Target, a polymerase beta nucleotidyltransferase domain-containing protein from Hyphomicrobiales: MQALFETEERRFADILAAVKECASLFGDKVVAAWIFGSVARGEDNATSDLDVALIADAPDIETIQNESIDFLTAKGEELSFSPSISTLSIADLKRLRQSDDPLWQAFLNEGLVVFGLRPESITM

Starting nanobody, numbered sequentially rather than by an antibody scheme: QLQLVESGGGLVQAGGSLRLSCTASGSTGNMGWFRQGPGKEREFVAVILSLAGATYYVDSVKGRFTISRDNAKNTLYLQMNSLKSEDTAVYYCAARASPSSRKYYWGKGTRVTVSS

This is the structural model for those sequences.
């Protein structure tokens, strides 16, 4: 029993490290990475996705999305998670804040900051 | 439409080495290798990221396999050392047509058999 709980804690720590590693691949182009959704709320089950937000420069958005999908999908096969990645520009994030979008509320209220800045720090 | 042609597969004794090649018909985004063993699902082996330049491997091949690419030749390589019987599979090359392309294109595969 003790070893099983420690194994799951280690797997989750490895998942957080994988997301941080993913974000750091892009140098200054990615300014934040957050986990949100059911995993962040502790409400996840065996079929839940790992919801990840990456905040990046607008010109590189689709490339960063592709690189992150490919990296985290490979990690998910090892660590038993299915990534769901949303790569947003700073402008996208400001629009979500301005409209009080439910996604903005999820970032603000439940987001686990894995890399970089908090949501309110970016939206100047 | 991007076309990918693998080569370099064959029969090798355990402990041996092979180098796989994959030539793309043009420049690409991310490129990677996947494999499908007898009676198994296709599984990830290695990827080389086009923007970040980083490489990533499934744990079972780390330290034994090396992915690399030659952009001048539009060619991806997989150097496979210390081969084991469990490495027996059809190896597939995969590539995005550009850094921003959502679609992966696949080669037809090259067979690797590792005998004891």
């Amino acid at each position: 029993m003790q070893a099983l709980f420690e194994t799951e804690e280690r797997r989750f720590a490895d998942i957080l490290a994988a997301v941080k590693e993913c974000a750091s691949l892009f140098g200054d182009k990615v300014v934040a990475a957050w986990i949100f959704g059911s995993v962040a709320r502790g409400e996840d089950n065996a079929t839940s996705d790992l919801d990840v937000a990456l905040i990046a420069d607008a010109p590189d958005i689709e490339t960063i999305q592709n690189e992150s999908i490919d990296f985290l999908t490979a990690k998910g096969e090892e660590l038993s998670f299915s990534p769901s990645i949303s790569t947003l520009s700073i402008a996208d994030l400001k629009r979500l804040r301005q409209s009080d979008d439910p996604l903005w509320q999820a970032f603000l209220n439940e987001g686990l900051v894995v890399f970089g800045l908090r949501p309110e720090s970016i939206t100047m | 439409q991007l076309q990918l042609v693998e080569s370099g597969g064959g029969l090798v004794q355990a402990g041996g080495s092979l180098r796989l090649s994959c030539t793309a018909s043009g420049s690409t985004g991310n490129m990677g290798w996947f494999r499908q063993g007898p009676g198994k699902e296709r599984e990830f082996v290695a990827v080389i990221l086009s923007l970040a330049g980083a490489t990533y491997y499934v744990d079972s091949v780390k330290g034994r396999f090396t992915i690399s690419r030659d952009n001048a030749k539009n060619t991806l390589y997989l150097q496979m050392n210390s081969l084991k019987s469990e490495d027996t599979a059809v190896y597939y090359c995969a590539a995005r047509a550009s850094p921003s392309s959502r679609k992966y294109y696949w080669g037809k595969g090259t067979r690797v058999t590792v005998s004891s």

Every structure and outcome described here was predicted by a model, and none was measured experimentally.

The first mutant combined p.Leu49Asn and p.Arg96Ser. Binder Leu49 had only grazed target Leu25, Glu67 and Asp70, while Arg96 had lain against target Asn66, hydrogen-bonded to it and formed a salt bridge with Asp70. Predicted binding was far weaker, and the starting design remained the parent sequence. The mutant could not be placed reliably on the target. Losing the salt bridge may have contributed, but the two substitutions were not separated.

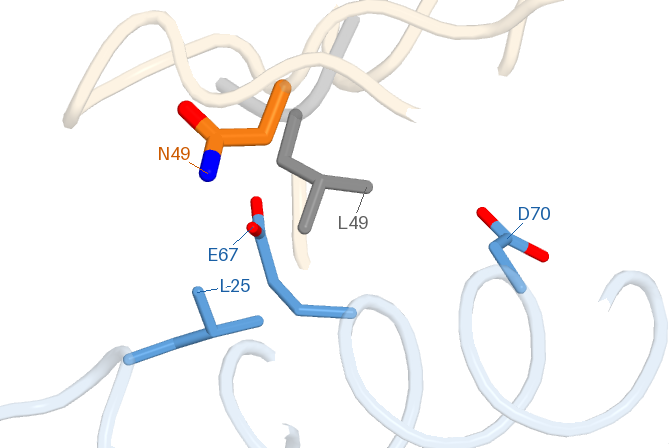
The p.Leu49Asn substitution overlaid on the parent pose, with the old side chain gray, the new one orange and target Leu25, Glu67 and Asp70 blue. Here and below, any dashes link polar atoms that lie close in one sampled model; the text counts only contacts that most of the models share.

Next, p.Tyr104Gly removed a binder ring that had rested on target Asp70 and hydrogen-bonded to it. The mutant scored below the parent sequence. No dependable pose emerged, possibly because glycine left Asp70 uncovered and loosened the binder loop.

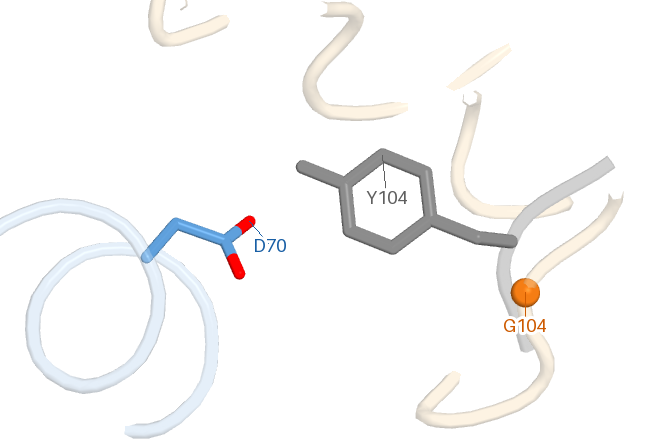
The p.Tyr104Gly substitution beside target Asp70.

The substitutions p.Tyr56Arg and p.Arg102Asn came together. Binder Tyr56 had packed against target Phe71, and Arg102 had brushed target Asn66. The predicted effect was negative. The binding geometry was uncertain; a charged arginine may have been a poor partner for Phe71, although either change could have been responsible.

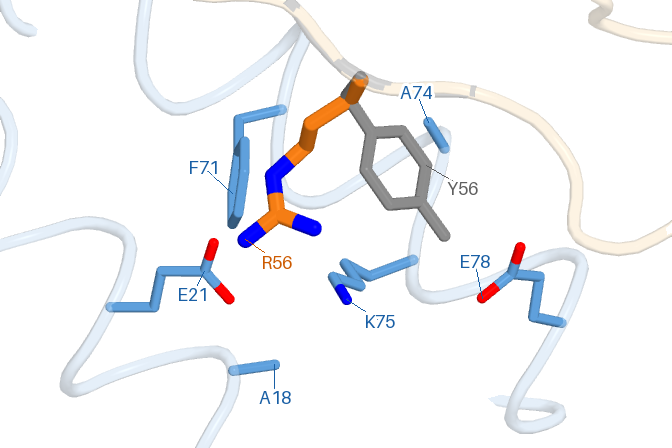
Overlay of p.Tyr56Arg on the parent pose, near target Phe71, Ala74 and Lys75.

On its own, p.Leu49Asp replaced the leucine lying loosely by target Leu25, Glu67 and Asp70. It was expected to reduce affinity sharply. The model gave no trustworthy arrangement, and repulsion between the new carboxylate and the two target acids was a plausible cause.

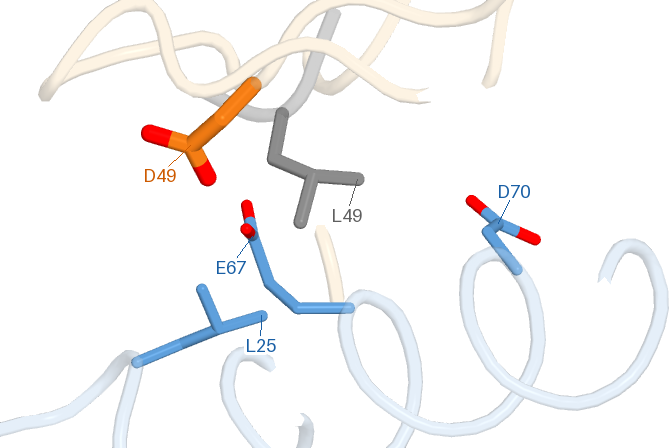
Overlay of p.Leu49Asp on the parent pose, near target Leu25, Glu67 and Asp70.

With p.Leu51Tyr, the change fell on a leucine that had contacted target Phe26, Thr63 and Glu67, with a backbone hydrogen bond to the last. Predicted binding was improved, and this mutant became the parent sequence. Tyrosine kept those contacts and added packing and a hydrogen bond with target Lys29. Elsewhere, binder Asn30 gained a hydrogen bond to target Glu67, while binder Ser50 lost its bonds to Glu67 and Phe44 its backbone bond to target Glu77. The longer reach of the ring apparently outweighed those losses.

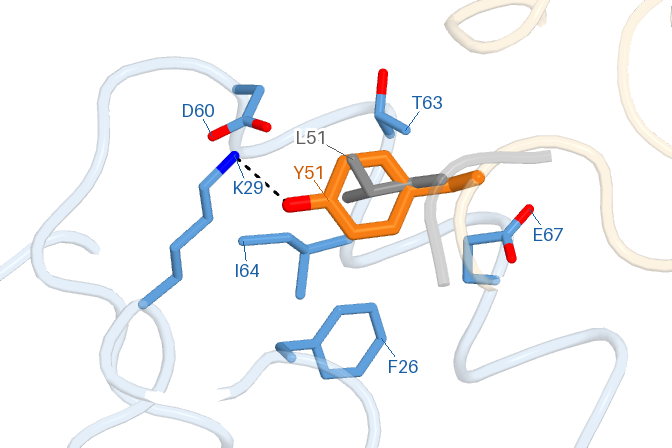
The p.Leu51Tyr substitution among target Phe26, Lys29, Thr63 and Glu67.

In p.Tyr56Leu, the binder ring lying against target Phe71 gave way to a branched aliphatic side chain. This mutant scored far above the parent sequence and replaced it. Leu56 touched target Ala74 and Lys75 as well as Phe71, suggesting that it fitted the nonpolar parts of this helix surface better than a flat ring did.

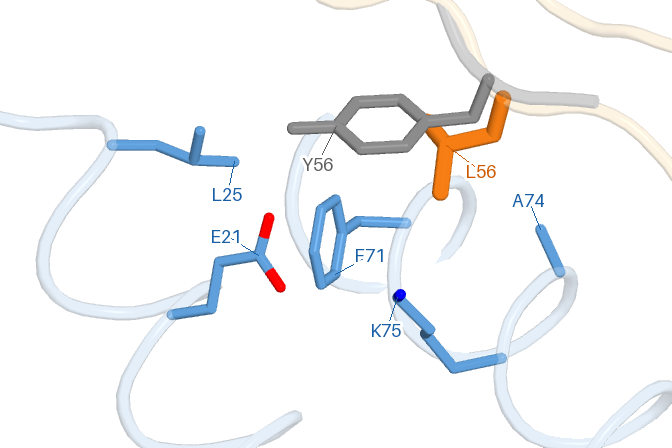
The p.Tyr56Leu substitution facing target Phe71, Ala74 and Lys75.

The following mutant carried p.Ser100Glu, at a serine that had made a backbone hydrogen bond to target Asn66. Predicted binding was essentially unchanged, so serine stayed. Glutamate preserved the bond and reached target Glu62, where any packing benefit may have been offset by like charges.

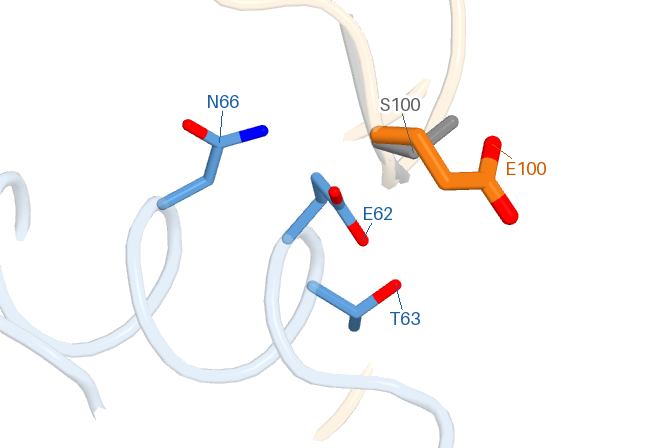
The p.Ser100Glu substitution near target Glu62, Thr63 and Asn66.

Then p.Leu56Ser shortened the side chain spanning target Phe71, Ala74 and Lys75. Predicted binding was reduced. Serine lost Phe71 and only skimmed the other two, supporting the idea that this site needed a well-fitted hydrophobic group.

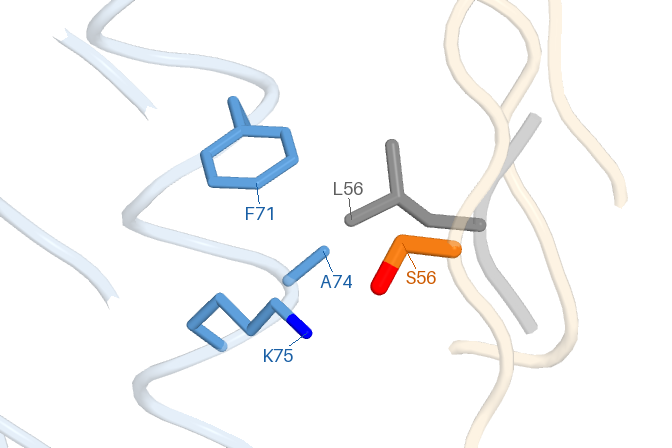
The p.Leu56Ser substitution opposite target Phe71, Ala74 and Lys75.

The substitution p.Tyr104Phe took the hydroxyl off the tyrosine that had packed and hydrogen-bonded with target Asp70. The predicted effect was neutral, and the parent sequence was retained. Phenylalanine kept the packing without the bond. Taken with the glycine result, this implied that the ring mattered more than its hydroxyl.

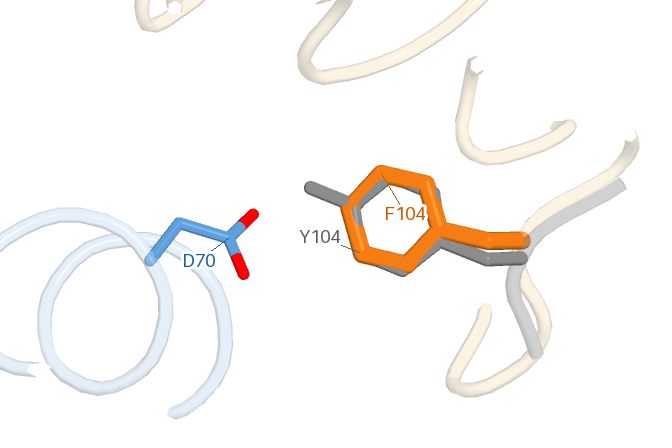
The p.Tyr104Phe substitution next to target Asp70.

At binder Ala54, which had made only glancing contact with target Leu25, p.Ala54Tyr introduced a large ring. It scored about level with the parent sequence and was not kept. Tyr54 hydrogen-bonded to target Glu21 and lay against Leu25 and Phe71, while binder Phe44 and Tyr51 gained bonds to target Glu77 and Asp60, respectively. However, binder Asn30 lost packing with target Asp70, as did Leu56 with target Lys75, so the changes may have cancelled out.

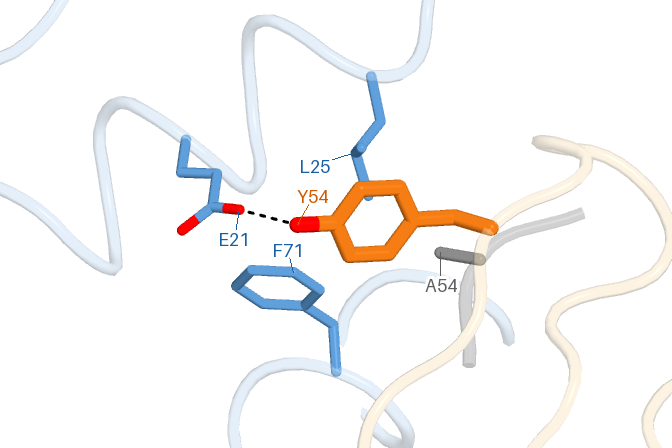
The p.Ala54Tyr substitution by target Glu21, Leu25 and Phe71.

Another mutant paired p.Leu56Tyr with p.Tyr104Asp. The leucine had covered target Phe71, Ala74 and Lys75, and the tyrosine had packed and bonded with target Asp70. The predicted effect was strongly negative. No reliable complex was obtained. The reversion undid an earlier gain, and the aspartate probably added repulsion from Asp70, though its share was not isolated.

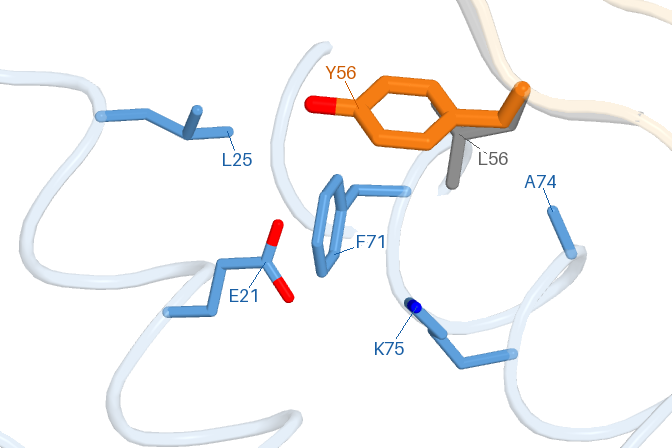
Overlay of p.Leu56Tyr on the parent pose, near target Phe71, Ala74 and Lys75.

In p.Leu49Ile, an isomer replaced the leucine, which by then rested against target Phe71. The mutant scored far below the parent sequence. Ile49 contacted target Glu67, Asp70 and Phe71, and binder Ser50 regained its bonds to Glu67. Meanwhile, binder Ala52 lost its backbone bond to Glu67, and Tyr51 and Leu56 lost packing with target Thr63 and Lys75, respectively. Branching nearer the backbone may have displaced these neighbours, but the contacts did not fully explain so large a drop.

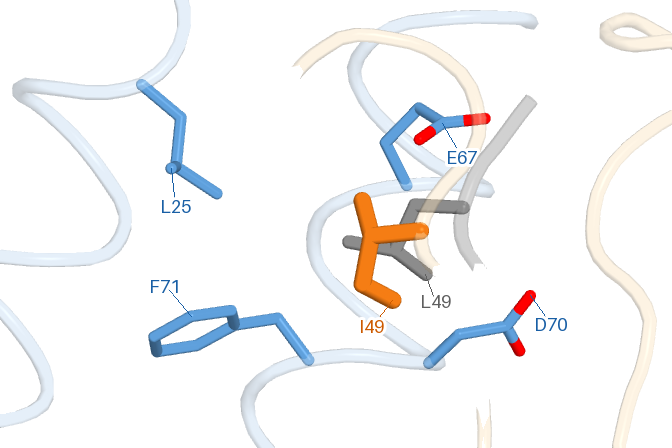
The p.Leu49Ile substitution among target Leu25, Glu67, Asp70 and Phe71.

The substitution p.Arg102Leu removed a binder charge that had sat at the fringe of target Glu62 and Asn66. Predicted binding was weaker. Leucine retained only a faint contact with Asn66. Direct contacts explained little here; longer-range attraction to the acidic target surface may have been lost.

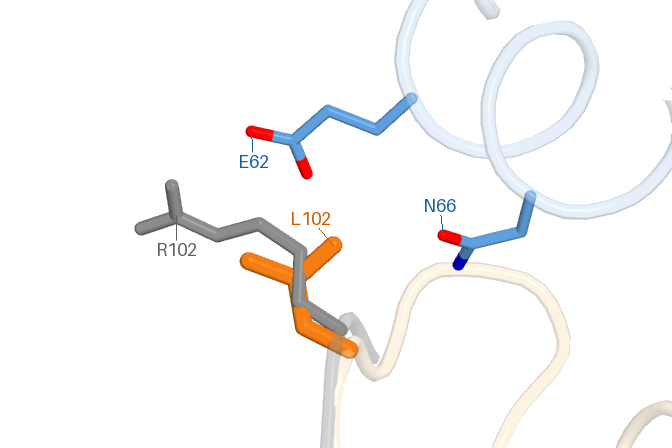
The p.Arg102Leu substitution near target Glu62 and Asn66.

Together, p.Leu49His and p.Leu56Val altered two leucines that had shared target Phe71, with Leu56 also reaching target Ala74 and Lys75. Predicted binding was greatly reduced. The pose was unresolved and neither change was isolated, but the result matched the other mutants that lacked Leu49.

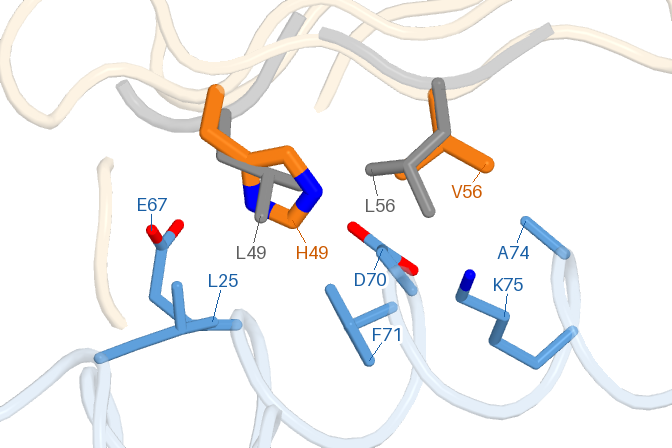
Overlay of p.Leu49His and p.Leu56Val on the parent pose, near target Asp70, Phe71, Ala74 and Lys75.

The pair p.Asn30Thr and p.Val47Ile followed. Binder Asn30 had hydrogen-bonded to target Glu67 and Asp70 and leaned on the latter, whereas Val47 had no consistent contact. The combination was expected to enhance affinity and became the parent sequence. Thr30 kept only the Asp70 interactions, and Ile47 reached the same aspartate. Binder Phe44 and Ser50 recovered backbone bonds to target Glu77 and Glu67, respectively, and packing against Glu67 passed from binder Tyr51 to Leu49. Binder Lys62 lost a salt bridge to target Glu78. A snugger fit around Asp70 was a likely reason for the gain, although neither substitution could be credited alone.

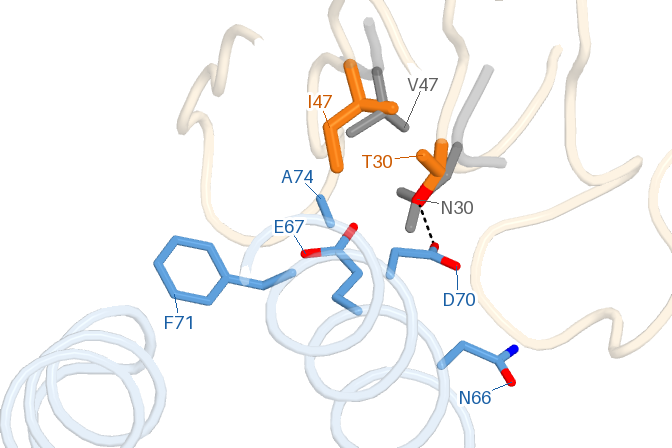
The p.Asn30Thr and p.Val47Ile substitutions around target Glu67, Asp70 and Phe71.

With p.Tyr51Phe, the hydroxyl came off a tyrosine that had contacted target Phe26, Lys29, Asp60 and Thr63 and hydrogen-bonded to Lys29 and Asp60. Predicted binding was about the same, and tyrosine was retained. Phenylalanine lost those two bonds but kept the packing and a backbone bond to target Glu67, suggesting that the ring had supplied most of the advantage over leucine.

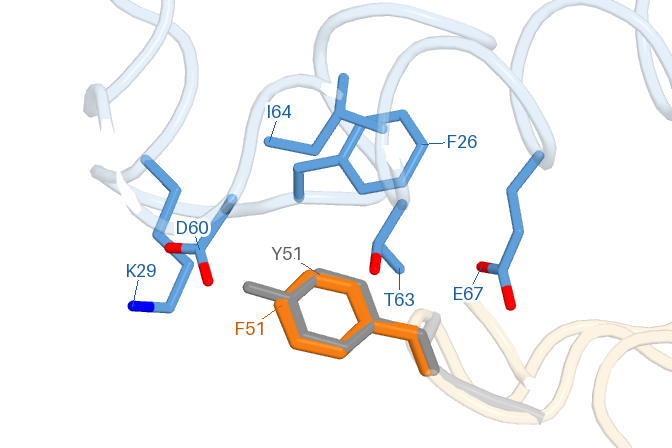
The p.Tyr51Phe substitution among target Phe26, Lys29, Asp60 and Thr63.

The best design carried p.Asn30Thr, p.Val47Ile, p.Leu51Tyr and p.Tyr56Leu, and its predicted binding was far stronger than that of the starting nanobody, with a confidently modelled interface.

Final sequence: QLQLVESGGGLVQAGGSLRLSCTASGSTGTMGWFRQGPGKEREFVAIILSYAGATLYVDSVKGRFTISRDNAKNTLYLQMNSLKSEDTAVYYCAARASPSSRKYYWGKGTRVTVSS

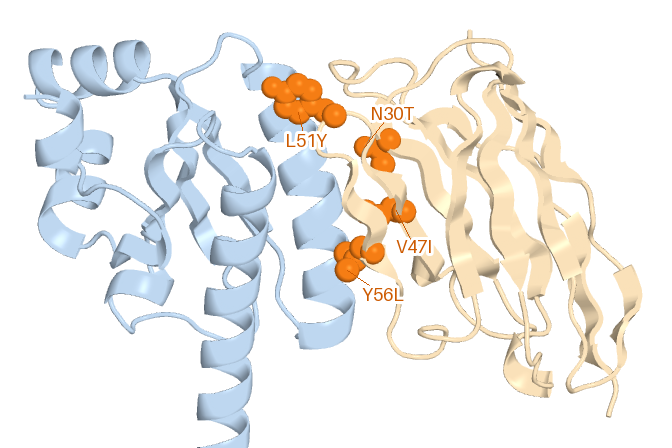
The whole final complex, with the target pale blue, the binder pale orange and side chains that differ from the start as orange spheres.

Overall, the predictions favored closely fitted packing against the target helices. Binder position 56 did best with leucine against target Phe71 and Lys75, and position 49 with leucine against target Glu67 and Phe71. Aromatic rings suited binder position 51, near target Phe26 and Lys29, and position 104, over target Asp70, with the hydroxyl dispensable in each. Binder Thr30 and Ile47 were favored as a pair around Asp70. The best design also kept Arg102, the Arg96 salt bridge to target Asp70, and backbone bonds from binder residues 50 to 52 to target Glu67 and from 99 to 101 to target Asn66. The predictions argued against replacing Leu49, even with isoleucine, and against serine or tyrosine at 56, glycine at 104 and leucine at 102. Extra contacts from positions 54 and 100 brought no predicted gain.